Engineer: What is the target, and where is the site?

Analyst: It is a glyoxalase/bleomycin resistance/dioxygenase family protein from Actinomycetota, or possibly one domain of it. The site spans strands and neighboring loops. All structures and outcomes here come from computation, not experiment.

Engineer: The target sequence is: MTATEAPTIVTGVDFVSVPTQDIERAVAFYGATLGLRRSMYRPDRNFAEFETGTVTLSVLDPERMGVGSFQRNANHVALQVEDVAAARAELEARGVTFMGDIFDTGVCHMAFFADPDGNALMLHHRYAPRVPEG

The starting minibinder is: SDGLTPQQKMDRLTKRVMKGAAAFLKQAKKENPDMTSAEIRADPAITKAFFAFMGKEMKGEKNPDWIPIARIIYLH

Predicted structure:
């Protein structure tokens, strides 16, 4: 007799997409500035992929691909780090400008910034334990 | 003044949201000294009050990008 729990339909997130107006500039940012491993780069297709350790970050130029106009992502992608203050200091040394101070929510630290196309990003580290629901 | 870059405008907006959110959370903790920060953020009435407060704090703001900032600050 199998357990009565139904299998989940969705088993994960394979990638999150961000748009760019300049694939070479975006590749320099995600690869060199953020230090993400580039897993694919097709400059002839204005497309690149970067690995975050859990999810692939896909970068594409929608106007060059003919699939729409550029529109920046206004909803932040939260990039996990071990220490938000230390990571912020390193990225500032690499030329990243942050928006506001490090914010402490009472459960995590957040630092807000953007990529060169204005896509919303943040550094994030949760220091409070996650409590099981219910 | 209005010679700000888009990044400088977003920095100012983000700082306004952070200031309001920090003020609300400080007052909420003062009013609920026996609650943890996690319990405060999970309380439905306090959550409703937070977003009502932020709506007042950001009254007149034309750039709606403050909304996702306030959501992510409060809900995470």
């Amino acid at each position: 007799m199998t357990a009565t729990e139904a299998p989940t339909i969705v088993t994960g997130v394979d990638f999150v997409s961000v748009p760019t107006q300049d694939i070479e500039r975006a590749v320099a940012f995600y690869g060199a500035t953020l230090g993400l491993r580039r897993s694919m780069y097709r400059p002839d297709r204005n497309f690149a992929e970067f690995e975050t350790g859990t999810v692939t970050l896909s970068v594409l130029d929608p106007e060059r691909m003919g699939v729409g106009s550029f529109q920046r992502n206004a909803n932040h992608v939260a990039l996990q780090v071990e220490d938000v203050a230390a990571a912020r200091a390193e990225l500032e040394a690499r030329g990243v400008t942050f928006m506001g101070d490090i914010f402490d929510t009472g459960v995590c630290h957040m630092a807000f910034f953007a990529d060169p196309d204005g896509n919303a990003l943040m550094l994030h580290h949760r220091y409070a334990p996650r409590v099981p629901e219910g | 003044s209005d010679g700000l870059t888009p990044q400088q405008k977003m920095d100012r907006l983000t700082k306004r949201v952070m200031k309001g959110a920090a003020a609300f959370l400080k007052q909420a903790k003062k009013e609920n000294p026996d609650m943890t920060s996690a319990e405060i953020r999970a309380d439905p009435a306090i959550t409703k009050a937070f977003f009502a407060f932020m709506g007042k704090e950001m009254k007149g703001e034309k750039n709606p990008d403050w909304i996702p900032i306030a959501r992510i600050i409060y809900l995470h």

What comes of changing binder proline 68 to asparagine, in helix 4?

Analyst: The starting design cannot be placed reliably, so proline's contacts are unknown. The edit ranks higher and becomes the parent sequence, which later edits build on and are compared with. Asn68 only grazes target Ala74 and Asn75, so the benefit may come from removing a helix-straining proline.

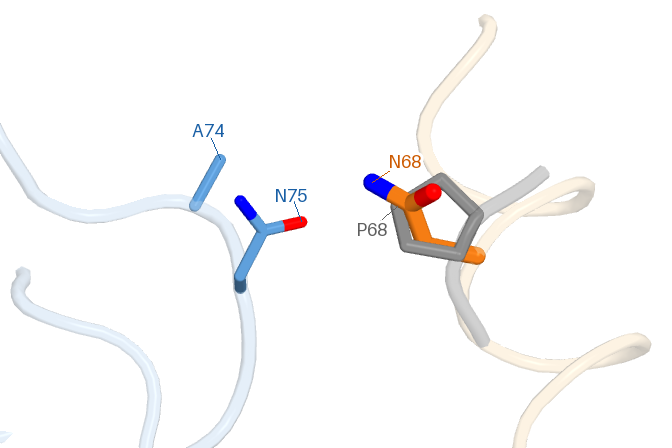
Proline 68 to asparagine beside target Ala74 and Asn75, with the old side chain gray, the new orange and target residues blue. Dashes in these pictures mark polar contacts in a single prediction; the text counts only contacts that most of the models share.

Engineer: Next come glutamine 7 to leucine, lysine 15 to arginine and methionine 18 to glutamine in helix 1, with alanine 42 to glutamine in helix 2.

Analyst: On the target, Gln7 hydrogen-bonds to Thr97's backbone, Lys15 touches Gly100, and Met18 touches Gly100, Asp101, Phe103 and Phe112; Ala42 has no steady partner. The calculation favors the set, which is kept. Leu7 meets target Thr97 and Met99, Arg15 forms a salt bridge with Asp101, Gln18 hydrogen-bonds to that aspartate's backbone, and Gln42 reaches Val131. Better polar pairing may help, though no edit is isolated.

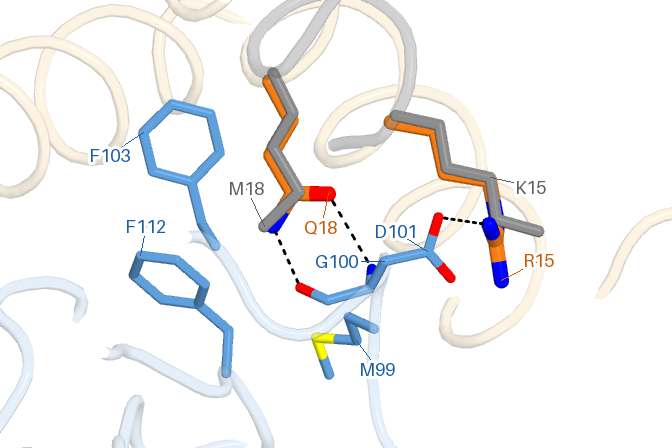
Methionine 18 to glutamine and lysine 15 to arginine, near target Gly100, Asp101 and Phe103.

Engineer: What about glutamate 31 to aspartate, arginine 41 to lysine, glutamate 57 to glutamine and isoleucine 72 to asparagine?

Analyst: Neither glutamate engages the target. Arg41 touches target Thr105 and Val107, and Ile72 lies against target His76, Met110, Phe112 and Met122. This round ranks higher and carries forward. Lys41 keeps only Val107, while Asn72 gives up Met110 and hydrogen-bonds to that histidine. Binder Asn68 bonds to target Ala74's backbone, and binder Ile69 gains Phe112. Together, the edits may seat helix 4 better.

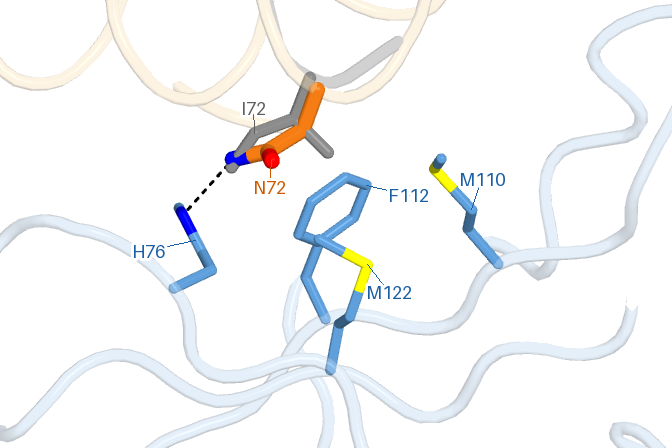
Isoleucine 72 to asparagine, among target His76, Met110, Phe112 and Met122.

Engineer: And aspartate 11 to lysine, arginine 15 to isoleucine, glutamine 18 to glutamate and isoleucine 73 to valine?

Analyst: Asp11 hydrogen-bonds to target Gly100's backbone, Arg15 and Gln18 hold Asp101, and Ile73 touches target Phe103 and Phe112. The set ranks far lower. Val73 keeps both rings, but the Gly100 bond and salt bridge vanish, and Glu18 puts negative charge near Asp101, which probably repels it.

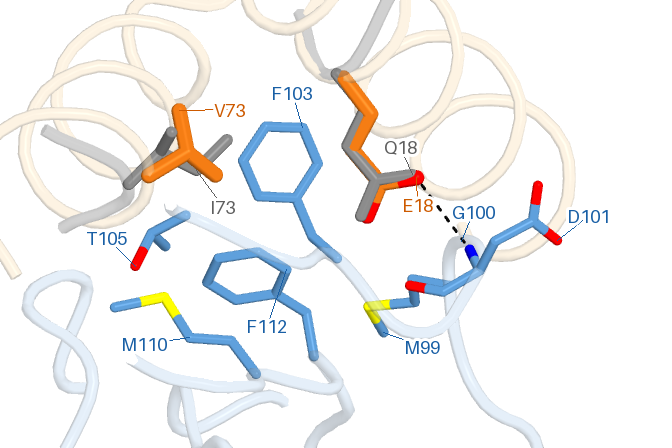
Glutamine 18 to glutamate and isoleucine 73 to valine, near target Asp101, Phe103 and Phe112.

Engineer: How about leucine 7 to tyrosine, arginine 15 to isoleucine, glutamate 39 to aspartate and aspartate 65 to leucine?

Analyst: Leu7 touches target Thr97 and Met99, Glu39 grazes Val131, and Arg15 and Asp65 pair with target Asp101 and Arg72 respectively. The calculation strongly disfavors this round. Tyr7 adds a hydrogen bond to target Phe98's backbone, but losing both salt bridges plausibly outweighs it.

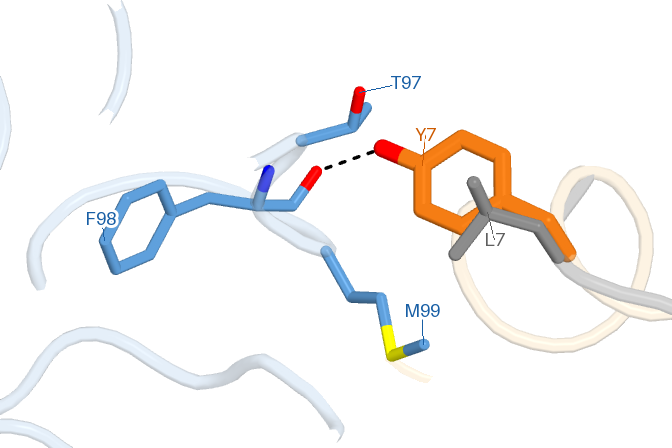
Leucine 7 to tyrosine, beside target Thr97, Phe98 and Met99.

Engineer: Then alanine 22 to lysine, glutamate 39 to proline, asparagine 68 to glutamine and isoleucine 73 to tryptophan?

Analyst: Ala22 and Ile73 share target Phe103, Glu39 skims Val131, and Asn68 bonds to Ala74. The result ranks far lower, with no dependable placement. Crowding around Phe103 or a proline in helix 2 could be responsible.

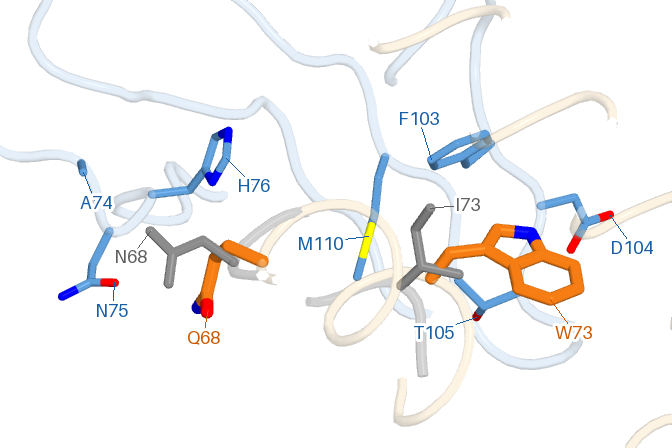
Isoleucine 73 to tryptophan and asparagine 68 to glutamine, with target Ala74, Phe103 and Met110.

Engineer: What does lysine 9 to arginine do?

Analyst: Lys9, in helix 1, has no steady target partner. The ranking is essentially unchanged, so the parent sequence stays. Arginine finds no partner either and preserves the charge.

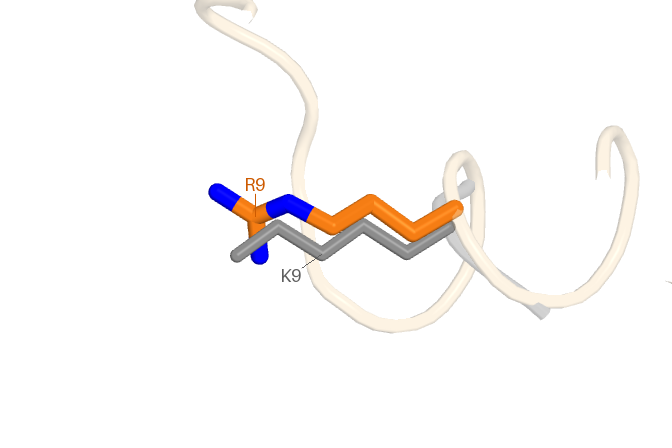
Lysine 9 to arginine, with no target residue close enough to draw.

Engineer: And tyrosine 74 to methionine?

Analyst: Tyr74, in helix 4, also lacks steady target contact. Methionine ranks higher and joins the parent sequence. It makes no lasting contact itself, suggesting an indirect effect. Binder Lys41 gains target Thr105, Asn72 trades Phe112 for Met110, and the backbone of binder His76 hydrogen-bonds to target Arg126.

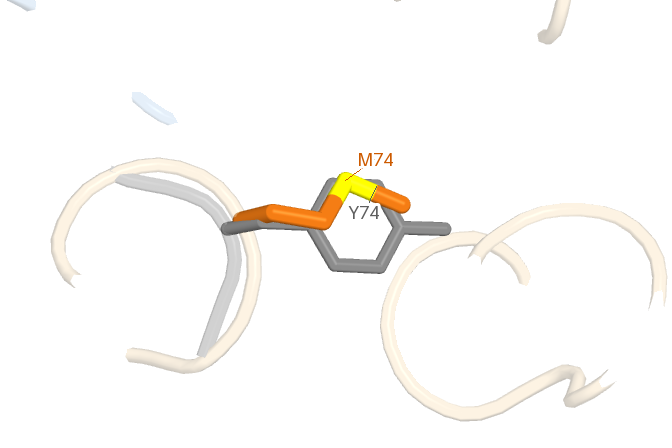
Tyrosine 74 to methionine, with no target residue close enough to draw.

Engineer: What about isoleucine 73 to tyrosine?

Analyst: Ile73 rests against target Phe103 and Phe112. The edit is disfavored by the calculation. Tyrosine keeps both and adds Met110, but binder Thr14 loses Phe112 and the bond to target Arg126 disappears. The larger ring may displace its neighbors.

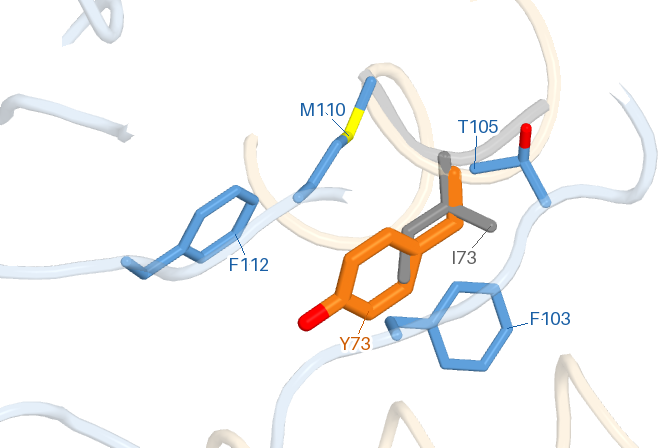
Isoleucine 73 to tyrosine, among target Phe103, Met110 and Phe112.

Engineer: How do alanine 21 to asparagine, leucine 25 to threonine, aspartate 65 to tyrosine and asparagine 72 to arginine fare together?

Analyst: Ala21 and Leu25, in helix 1, lie against target Phe103, Asp65 pairs with target Arg72, and Asn72 hydrogen-bonds to target His76 while touching Met110 and Met122. The round ranks far lower, and the binder can no longer be positioned reliably. Polar groups against Phe103, removal of the acid facing Arg72 or a bulky charge beside the methionines could each contribute.

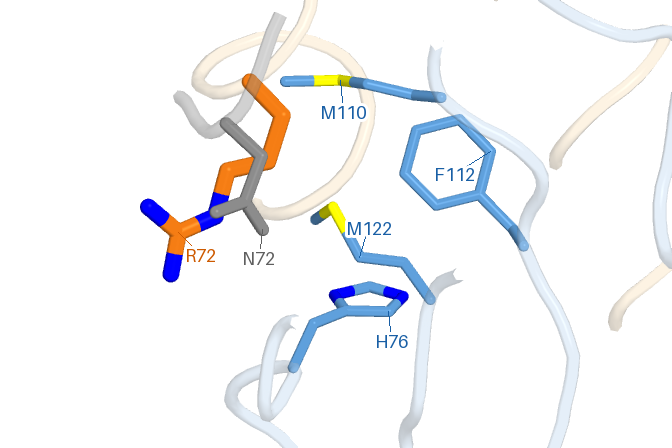
Asparagine 72 to arginine, with target His76, Met110, Phe112 and Met122.

Engineer: Aspartate 11 to tyrosine?

Analyst: Asp11 touches target Met99 and bonds to Gly100's backbone. Tyrosine ranks lower. It hydrogen-bonds to target Asp101 instead, and the Arg126 bond is lost. A short side chain gripping the backbone may suit this loop better.

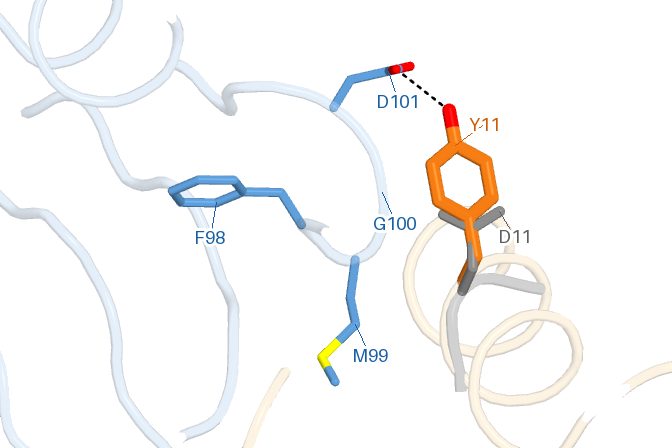
Aspartate 11 to tyrosine, beside target Met99, Gly100 and Asp101.

Engineer: Threonine 14 to glutamate?

Analyst: Thr14, in helix 1, sits against target Met99, Gly100 and Phe112. This ranks lower. Glutamate keeps the same partners, so contacts do not explain it; burying a charge might.

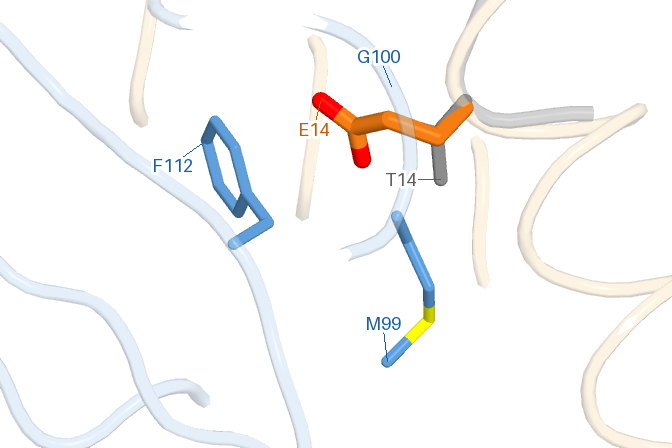
Threonine 14 to glutamate, near target Met99, Gly100 and Phe112.

Engineer: Consider aspartate 11 to phenylalanine, lysine 41 to glutamate, asparagine 68 to serine and asparagine 72 to histidine.

Analyst: Asp11, Asn68 and Asn72 hydrogen-bond to target Gly100, Ala74 and His76 respectively, while Lys41 touches Thr105 and Val107. The combination ranks far lower. Glu41 forms a salt bridge with target Arg126, and Ser68 and His72 bond to target His76. However, the earlier hydrogen bonds to Gly100, Ala74 and Arg126 are gone, perhaps costing more than the new ones return.

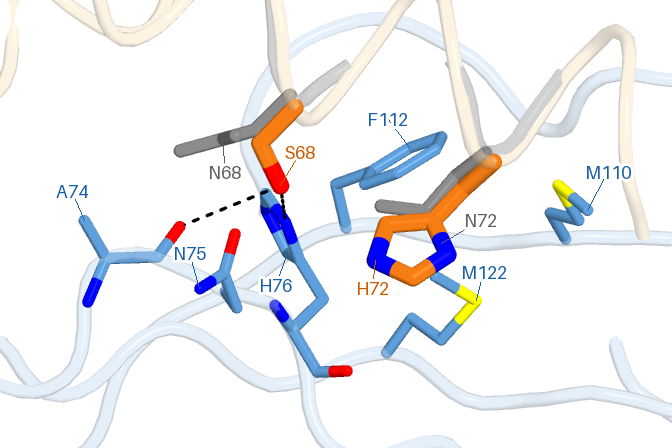
Asparagine 72 to histidine and asparagine 68 to serine, near target Ala74, His76 and Met122.

Engineer: And asparagine 68 to arginine alone?

Analyst: Asn68 bonds to target Ala74's backbone. The edit ranks about level and is not kept. Arginine touches Ala74 without that bond and approaches the like-charged target Arg72, so the bond seems dispensable.

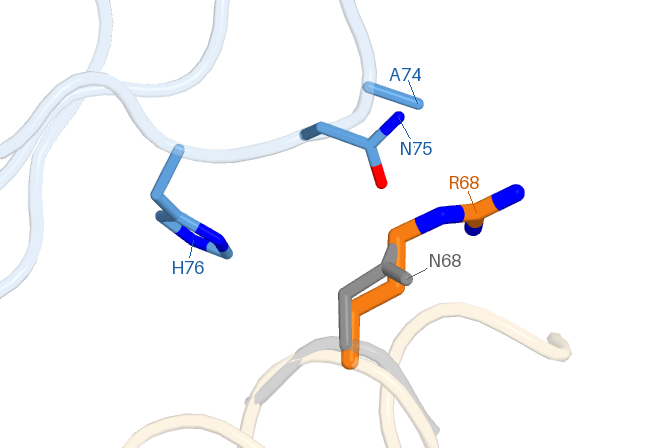
Asparagine 68 to arginine, beside target Ala74, Asn75 and His76.

Engineer: What of alanine 21 to leucine, glutamine 42 to asparagine, asparagine 68 to alanine and arginine 71 to methionine?

Analyst: In order, the old residues contact target Phe103, Val131, Ala74 and Asn75, the latter two through hydrogen bonds. The calculation heavily disfavors the set. Leu21 keeps Phe103, but Asn42 scarcely reaches Val131 and both bonds disappear. Those bonds also vanish in the previous, neutral round, so bulk at position 21 or the combined losses may matter more.

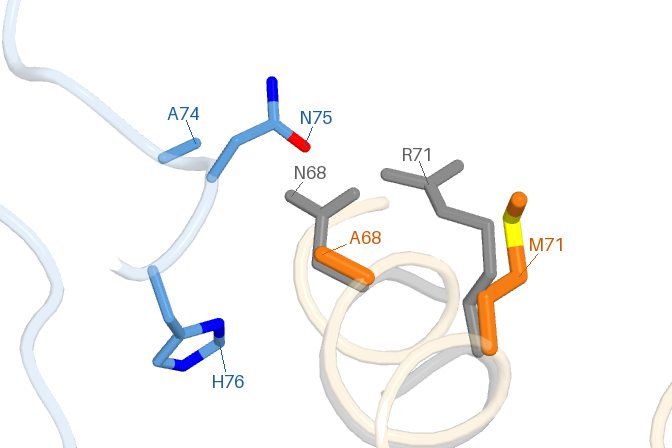
Asparagine 68 to alanine and arginine 71 to methionine, near target Ala74, Asn75 and His76.

Engineer: Now aspartate 11 to tyrosine, arginine 15 to asparagine, glutamine 18 to tyrosine and alanine 38 to valine?

Analyst: The first three hold the target's Gly100–Asp101 stretch, and Ala38 brushes Val107 and Val131. This round ranks far lower. Tyr11, Asn15 and Tyr18 all hydrogen-bond to Asp101, and Val38 makes fuller contact. Yet the salt bridge goes, and binder Ala21 and Leu25 leave Phe103, suggesting the tyrosines shift helix 1.

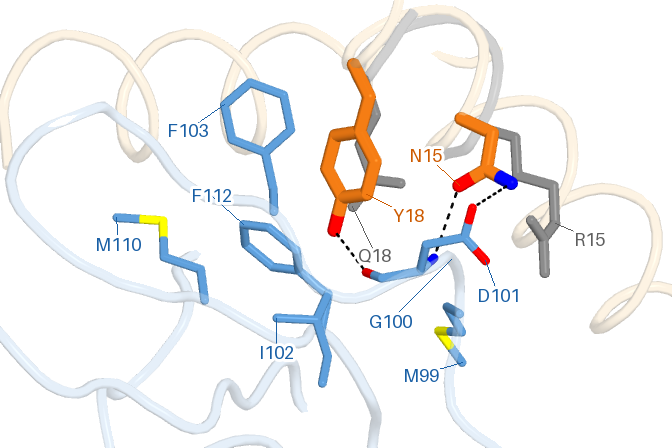
Glutamine 18 to tyrosine and arginine 15 to asparagine, near target Asp101, Phe103 and Phe112.

Engineer: And arginine 15 to glutamate?

Analyst: Arg15 touches target Gly100 and pairs with Asp101. The reversal ranks lower. Glu15 places one acid beside another, probably turning attraction into repulsion.

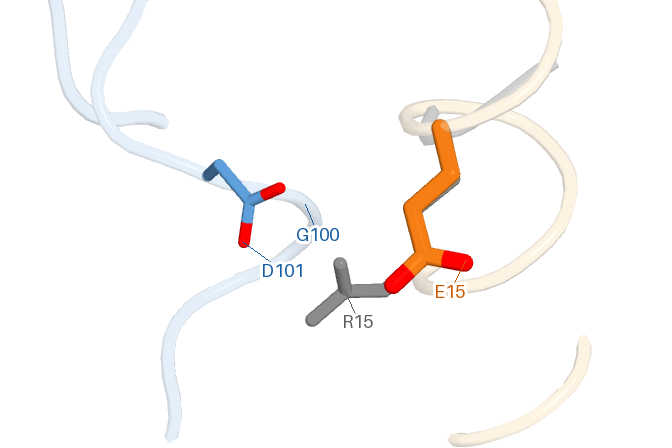
Arginine 15 to glutamate, beside target Gly100 and Asp101.

Engineer: Which design is best overall?

Analyst: The parent sequence that gains Met74. It ranks far higher than the start, and its predicted interface is confident: SDGLTPLQKMDRLTRRVQKGAAAFLKQAKKDNPDMTSAEIKQDPAITKAFFAFMGKQMKGEKNPDWINIARNIMLH

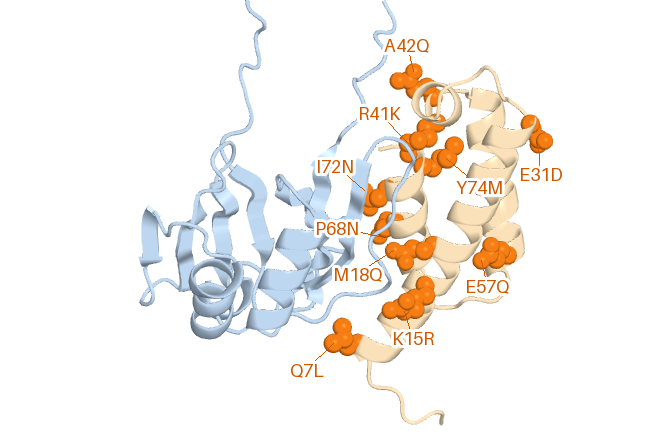
The final complex, with the target pale blue, the binder pale orange and side chains that differ from the start as orange spheres.

Engineer: What does this target want from a binder?

Analyst: The predictions favor a helix 1 that matches the target's Met99–Phe103 loop: hydrophobic Leu7, uncharged Thr14, Asp11 and Gln18 for backbone hydrogen bonds, and positive Arg15 opposite Asp101. Binder Ala21, Ala22, Leu25, Ile69 and Ile73 cover target Phe103 and Phe112 with aliphatic side chains. In helix 4, acidic Asp65 meets target Arg72, compact polar Asn72 meets target His76, and Met74 seems to help indirectly. The predictions disfavor glutamate at binder positions 14 and 15, tyrosine at 11 and 73, and proline at 68.